Client: My target is a nuclear transport factor 2 family protein from an unclassified member of the Sorangiineae, possibly just one domain of it.

Target sequence: MNDPSPTLDPLSVAHRLYEAFRRGDGAALFALLHPDFTGYVSDGMPMAVGGAVPDRQHMLRVWGTIAAEYAVRPIPGEFIRADASRIVVLGHYCGSGLRKGGGGPIRAVFAHILDIRDNAIVSLKQITDTASWSV

Starting minibinder: MSDYFSEEEKFQIRLRIILKIVEEDPELGKKIFKKFIEKVEKEFPEEYREFAKKIFKRLFGED

Predicted structure:
Amino acid sequence: MNDPSPTLDPLSVAHRLYEAFRRGDGAALFALLHPDFTGYVSDGMPMAVGGAVPDRQHMLRVWGTIAAEYAVRPIPGEFIRADASRIVVLGHYCGSGLRKGGGGPIRAVFAHILDIRDNAIVSLKQITDTASWSV
Amino acid sequence: MSDYFSEEEKFQIRLRIILKIVEEDPELGKKIFKKFIEKVEKEFPEEYREFAKKIFKRLFGED
């Protein structure tokens, strides 16, 4: 069977991203990122993870670094079709905060600007209230 | 939005992050803000819609 993969609606790809986050499924997260992926994380994020993200392996490393320090997940509240291939997701990070303790719960608003190509996320820009991540 | 947020908090949370988008990418931010106003009309009392429209006009000079 040599079918090309059917083209998914970009909205479906965006929903799959948050389902993978909900499960903590690193393999699914990686598979959702396009081989040409680049990203951007808010400059004021802790743990020196802010700034340009040069490829999908680095994106996984950023997510892993955050997950190692924080028990949080991105909770999508609204999916907005901004263009034929661009989905903007508005939501908030939610969780108990630092895994070591000493900080309060995290509630940080976010926007994820997702560009989708070939059934995968080719670009992710995270905008978040970085003051809510301080410890 | 979670059960922790009042109606006003839900509105303010959405507005706050949209304004950050406007700051970083005005064209995208304007598009998202228009969609936000449409959603406010469906989900919130009329005064919230009027407030959002006033902010939009202040930022972009349009209705």

Where does the binder sit?

Consultant: Two of its helices lie across a face of strands, where Ile80, Val88, Leu90 and Val109 offer hydrophobic surface beside the charged Glu78 and Arg107. Residues numbered 75 and above here are the target's; lower numbers are the binder's. Every structure and binding change is a model's prediction, not a measurement. Each trial is compared with the parent, the best design so far.

Client: Lys20, in the first helix, rests against Ile127. True or false: with p.Lys20Gln, the binder no longer binds as well as the parent.

Consultant: True, it is predicted to bind less well. Gln20 still reaches Ile127, but Ile17 loses Leu90, while Asp25 gains a salt bridge to Arg86. Removing the charge may shift the helix, though the contacts give no clear cause.

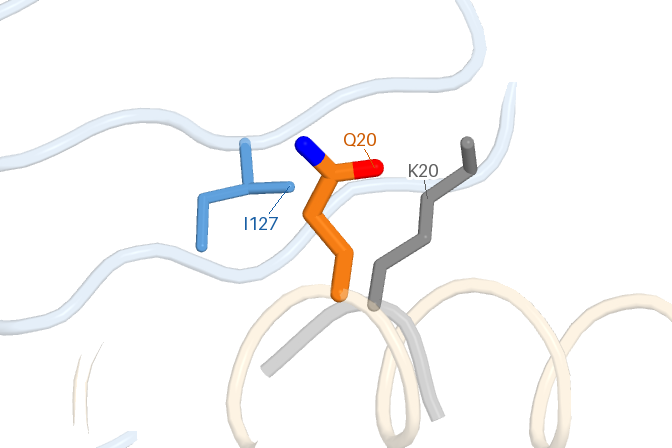
p.Lys20Gln beside Ile127, with the old side chain gray, the new one orange and the target's residues blue. These views use one predicted model apiece and draw its polar contacts as dashes; the text goes by what most predictions agree on, which may be fewer bonds.

Client: Next come p.Phe5Tyr, p.Ile17Gln and p.Ile32Met. Phe5 lies on His92 and Arg107; Ile17 touches Leu90, Val109, Phe110, Ala111 and Ile127; Ile32 meets Ile80 and Val88. I'm tempted to drop this variant. Would I miss a better binder?

Consultant: No, drop it; predicted binding declines, and no reliable placement emerges. A polar amide may suit the greasy patch under position 17 poorly, but any of these changes could contribute.

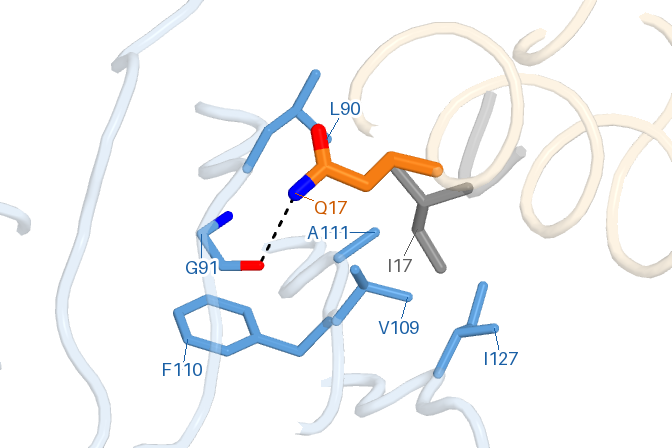
p.Ile17Gln among target residues including Leu90, Val109 and Ala111.

Client: Ser2 has no lasting contact, Ile17 covers that patch, and Glu24 pairs with Lys125 while touching Ile127. Rate p.Ser2Gln, p.Ile17Tyr and p.Glu24Tyr together.

Consultant: Very harmful, most likely, with the docking left uncertain. A tyrosine ring could crowd the strands at 17, and Tyr24 cannot form a salt bridge.

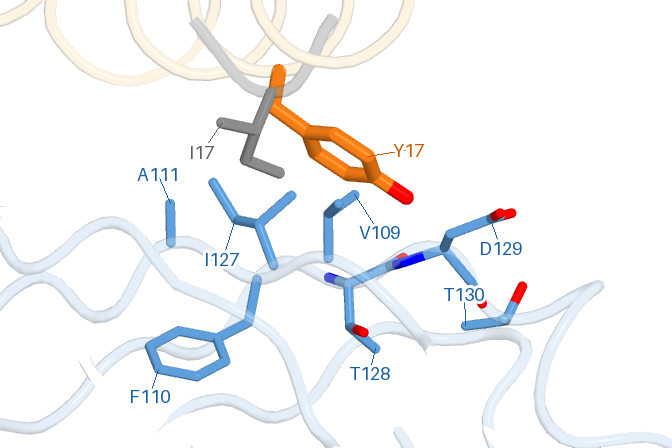
p.Ile17Tyr near Val109, Ala111 and Ile127.

Client: Phe5 contacts His92 and Arg107, Ile21 contacts Ala111, Lys31 hydrogen-bonds to the Ala82 backbone, and Ile32 lies on Ile80 and Val88. Are p.Phe5Tyr, p.Ile21Tyr, p.Lys31Arg and p.Ile32Leu likely to strengthen binding?

Consultant: No, they probably weaken it greatly. The model finds no convincing arrangement. Extra bulk at 21 is one suspect, though it isn't tested alone.

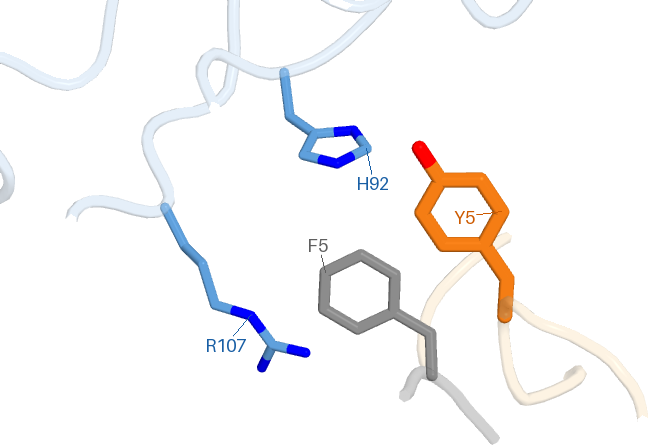
p.Phe5Tyr beside His92 and Arg107, with the variant overlaid on the parent's pose.

Client: In the second helix, Leu28 touches Val88 and Ile113, Lys31 holds Ala82, and Lys35 leans on Ile80. True or false: p.Leu28Val, p.Lys31Glu and p.Lys35Phe leave binding below the parent's.

Consultant: True, predicted binding is far weaker, with no dependable pose. Valine has less reach, and glutamate cannot donate a hydrogen bond as lysine does, so this helix may lose several footholds at once.

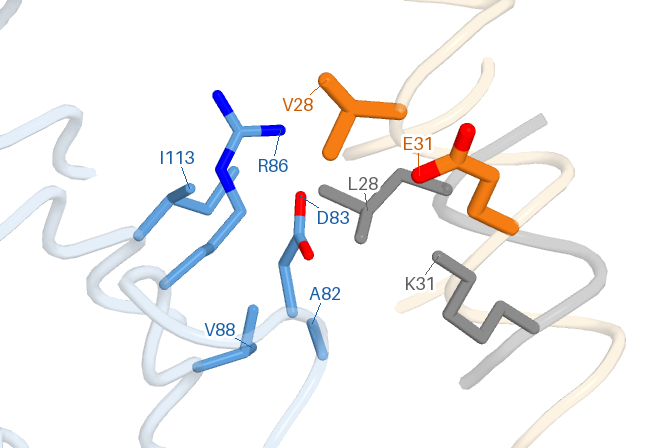
p.Leu28Val and p.Lys31Glu near Ala82, Asp83, Val88 and Ile113.

Client: Ile17 spans Leu90, Val109, Phe110, Ala111 and Ile127. I'm tempted to drop p.Ile17Ala from the panel. Would that mean missing a better binder?

Consultant: Yes, keep it; it is predicted to bind far better and becomes the parent. Ala17 touches only Leu90, and Leu28 loses Val88, but Ile13 gains Gly91 and His92, and Arg14 now lies against Glu78 as well as pairing with it. I infer that isoleucine props the helix away from the strands, whereas a methyl group lets it settle. A residue that touches a lot can still be too large.

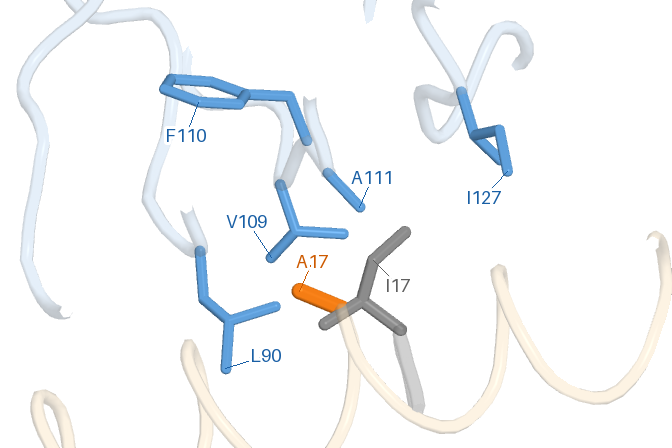
p.Ile17Ala facing Leu90, Val109, Phe110, Ala111 and Ile127.

Client: In this parent, Glu9 forms a salt bridge with Arg107. Rate p.Glu9Gln.

Consultant: Neutral, most likely, so the parent stays. Gln9 makes no lasting contact. The bridge seems dispensable, perhaps because water competes for both charges.

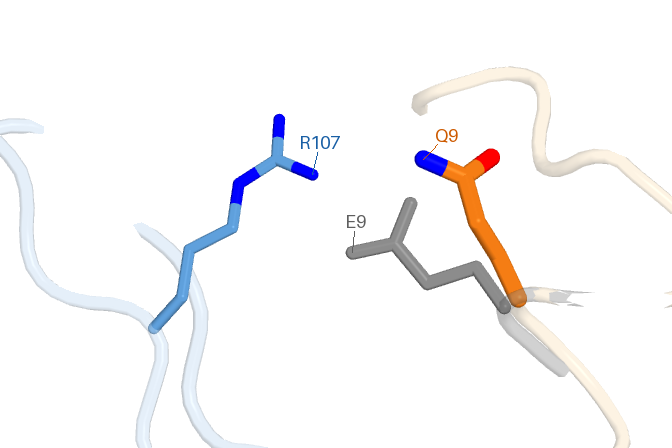
p.Glu9Gln beside Arg107.

Client: Ile13 lies on Gly91, His92 and Val109, Arg16 touches Val109, and Phe36 has no regular partner. Are p.Ile13Met, p.Arg16Lys and p.Phe36Tyr likely to strengthen binding?

Consultant: No, they are probably neutral and aren't carried forward. Met13 keeps His92 and Val109, Lys16 adds a salt bridge to Asp129, and Tyr36 reaches Glu78. Meanwhile the Glu9 bridge and Arg14's hydrogen bond to the Gly77 backbone disappear, so gains and losses may cancel.

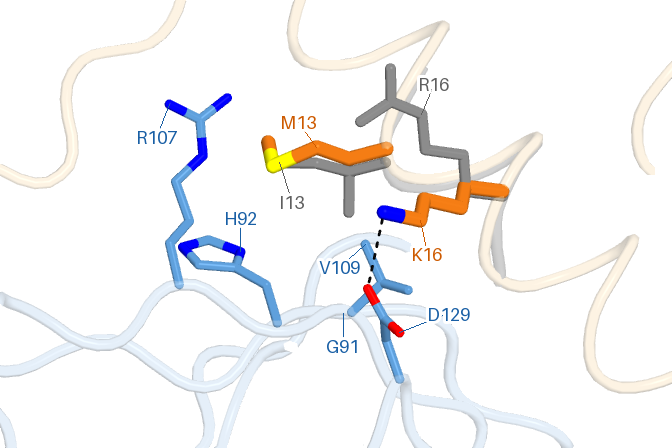
p.Ile13Met and p.Arg16Lys near His92, Val109 and Asp129.

Client: Met1, Ser2 and Gln12 make no consistent contact with the target. True or false: with p.Met1Asn, p.Ser2Asp and p.Gln12Ser, the binder falls behind the parent.

Consultant: False; it is predicted to bind better, and this becomes the parent. Asn1 and Asp2 graze Ile75 and Pro76, with Asp2 also brushing Gly77 and His92. Ser12 stays clear, and Lys39 gains Ile80. The N-terminus may sit more comfortably, but such faint contacts explain little.

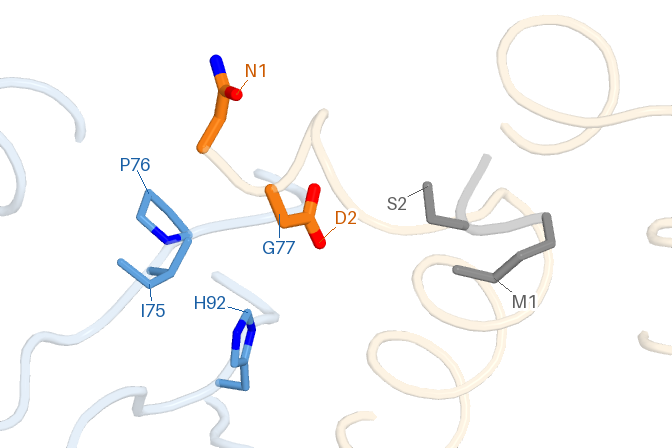
p.Ser2Asp and p.Met1Asn near Ile75, Pro76, Gly77 and His92, with the old binder overlaid on the new pose.

Client: Tyr4 has no stable partner, while Ala17 and Ile18 both touch Leu90. Would dropping the variant with p.Tyr4Leu, p.Ala17Glu and p.Ile18Gly cost me a better binder?

Consultant: No, drop it; predicted binding falls sharply and the placement becomes unreliable. Glu17 would press a charge against hydrophobic surface, while Gly18 removes packing and could loosen the helix.

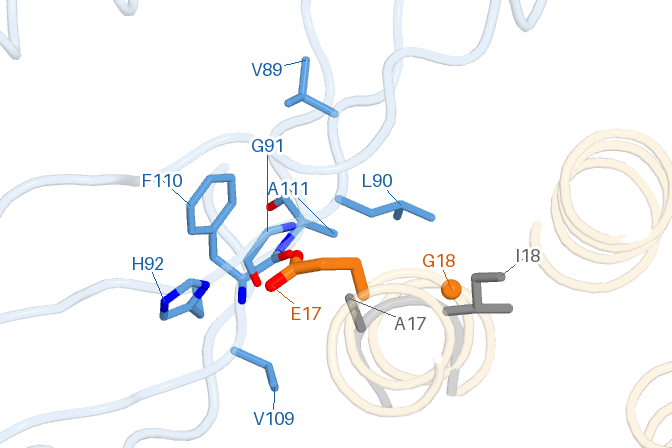
p.Ala17Glu and p.Ile18Gly near Leu90, Val109 and Ala111, with the variant superimposed on the parent's pose.

Client: Ile21 touches Ala111; Glu27, Phe44 and Arg49 make no lasting target contact. Rate p.Ile21Leu, p.Glu27Lys, p.Phe44Tyr and p.Arg49Ala as a set.

Consultant: Beneficial, most likely, and all four enter the parent. Leu21 contacts Ile113 instead, and Leu28 regains Val88, although Glu24 loses its bridge to Lys125. Leucine branches farther from the backbone and may fit this hydrophobic spot better. The other new residues stay off the target, but could help indirectly.

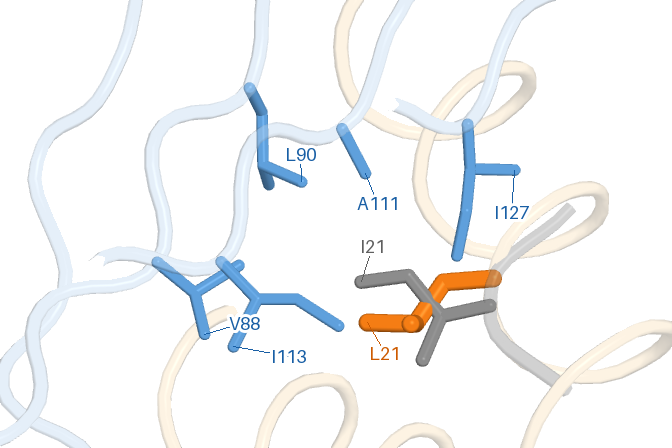
p.Ile21Leu among Val88, Leu90, Ala111, Ile113 and Ile127.

Client: Arg16 rests on Val109, Ile32 on Ile80, Ala82 and Val88, and Lys39 forms a salt bridge with Glu78. Are p.Arg16Trp, p.Ile32Met and p.Lys39Asn likely to strengthen binding?

Consultant: No, they probably weaken it severely, and no trustworthy complex forms. The set adds a bulky ring, reshapes a hydrophobic contact and removes a charge partner. Met32 also appears in an earlier weakened variant, but never alone.

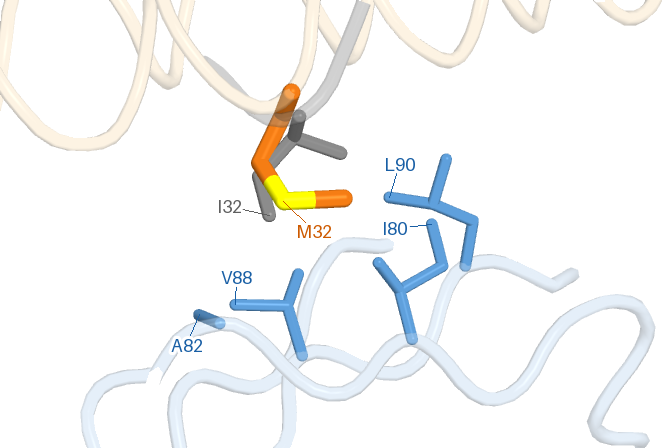
p.Ile32Met beside Ile80, Ala82, Val88 and Leu90.

Client: Asn1 grazes Ile75 and Pro76, Arg14 bonds to the Gly77 backbone and pairs with Glu78, Lys20 now pairs with Asp129, and Lys31 holds Ala82. True or false: p.Asn1His, p.Arg14Tyr, p.Lys20Phe and p.Lys31Ala make it bind less well than the parent.

Consultant: True, far less well in the prediction, which cannot place it with confidence. Stripping out these positive charges plausibly leaves the target's acidic groups less well matched, and the new rings may also crowd the site.

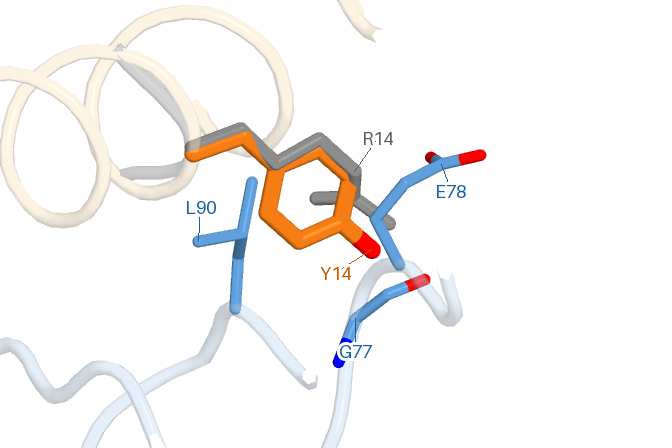
p.Arg14Tyr near Gly77, Glu78 and Leu90, with the variant overlaid on the parent's pose.

Client: Phe36 only brushes Ile80. I'm tempted to leave out p.Phe36Ile. Would I miss a better binder?

Consultant: No, leave it out; predicted binding declines. Ile36 does engage Glu78, Ile80 and Leu90, but Arg14 loses Gly77 and Glu9 loses Arg107. Similar losses accompany the neutral Tyr36 variant, so they don't fully explain this. An aromatic ring here may help support the binder's own helices.

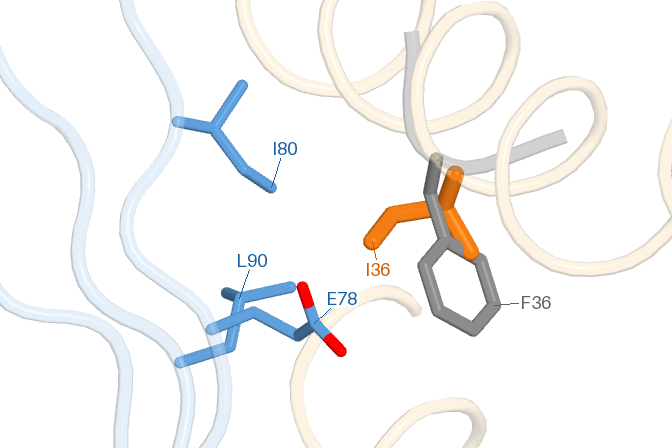
p.Phe36Ile facing Glu78, Ile80 and Leu90.

Client: Ala17 touches Leu90, Glu24 touches Ile127, and Leu28 sits on Val88 and Ile113. Rate p.Ala17Ile, p.Glu24Leu and p.Leu28Phe together.

Consultant: Strongly harmful, most likely, with no well-defined binding position. Restored bulk at 17 fits the crowding idea. However, the starting design docks with isoleucine there, so the other changes may well contribute.

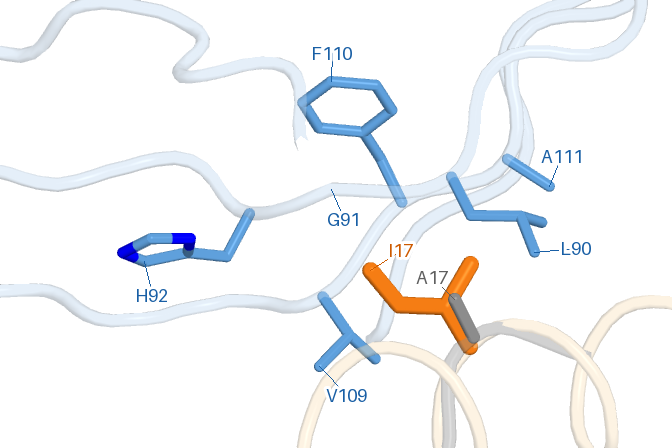
p.Ala17Ile near Leu90, Val109 and Ala111, with the variant superimposed on the parent's pose.

Client: Tyr4 has no regular contact, Phe5 lies on His92 and Arg107, Glu9 pairs with Arg107, and Arg14 holds Gly77 and Glu78. Are p.Tyr4Gly, p.Phe5Leu, p.Glu9Gln and p.Arg14Asn likely to strengthen binding?

Consultant: No, they are probably neutral, so the parent stands. Leu5 just skims His92, and Gly4 and Gln9 stay clear. Asn14 hydrogen-bonds to the Glu78 backbone and touches Leu90, which Ile32 also gains. These contacts may offset the lost salt bridges, including Lys20's to Asp129.

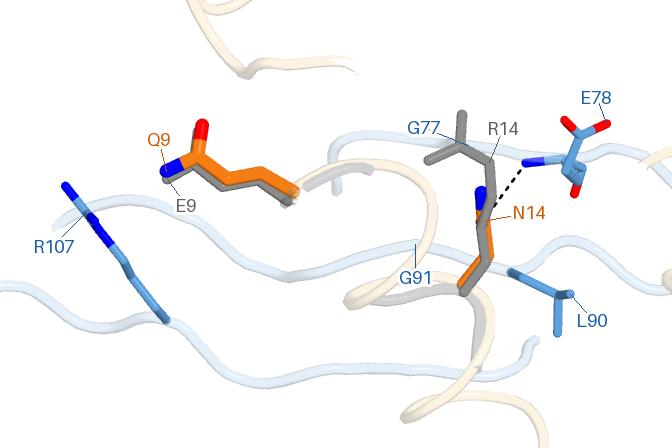
p.Arg14Asn and p.Glu9Gln near Gly77, Glu78, Leu90 and Arg107.

Client: Which design comes out best overall?

Consultant: The one carrying p.Met1Asn, p.Ser2Asp, p.Gln12Ser, p.Ala17's small side chain from p.Ile17Ala, p.Ile21Leu, p.Glu27Lys, p.Phe44Tyr and p.Arg49Ala. It has a confidently modelled interface and is predicted to bind far better than the start.

Final sequence: NDDYFSEEEKFSIRLRAILKLVEEDPKLGKKIFKKFIEKVEKEYPEEYAEFAKKIFKRLFGED

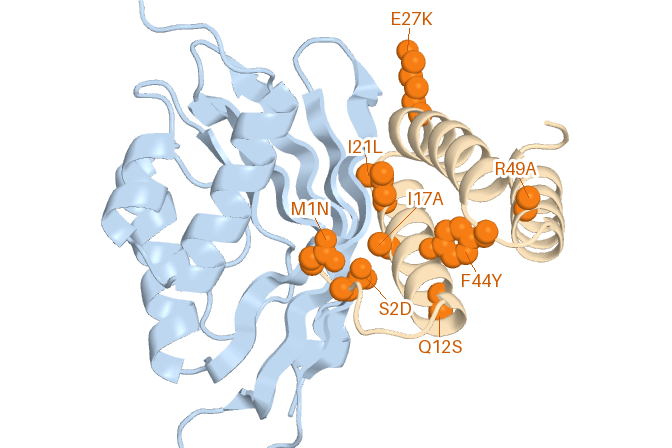
The whole final complex, with the target pale blue, the binder pale orange and side chains that differ from the start as orange spheres.

Client: So what does this target want from a binder?

Consultant: The predictions most clearly favor a small residue at 17, alanine facing Leu90. Around it they favor medium-sized hydrophobic side chains: Ile13 on Gly91 and His92, Ile18 on Leu90, Leu21 and Leu28 on Ile113, and Ile32 on Ile80 and Val88. Position 36 does better aromatic than as isoleucine.

At the edges, the favored design has Arg14 and Lys39 paired with Glu78, Lys20 with Asp129, and Lys31 and Lys35 bonded to the strand backbone. Individual salt bridges can be spared, as with Glu9, or traded for a backbone hydrogen bond, as in the Asn14 variant.

The predictions argue against bulk or charge at 17, new rings at 16, 21 or 28, and removing several positive charges together, though most of that evidence comes from combined changes. Above all, they favor a close fit of the helices to the strands over extra contacts from any one side chain.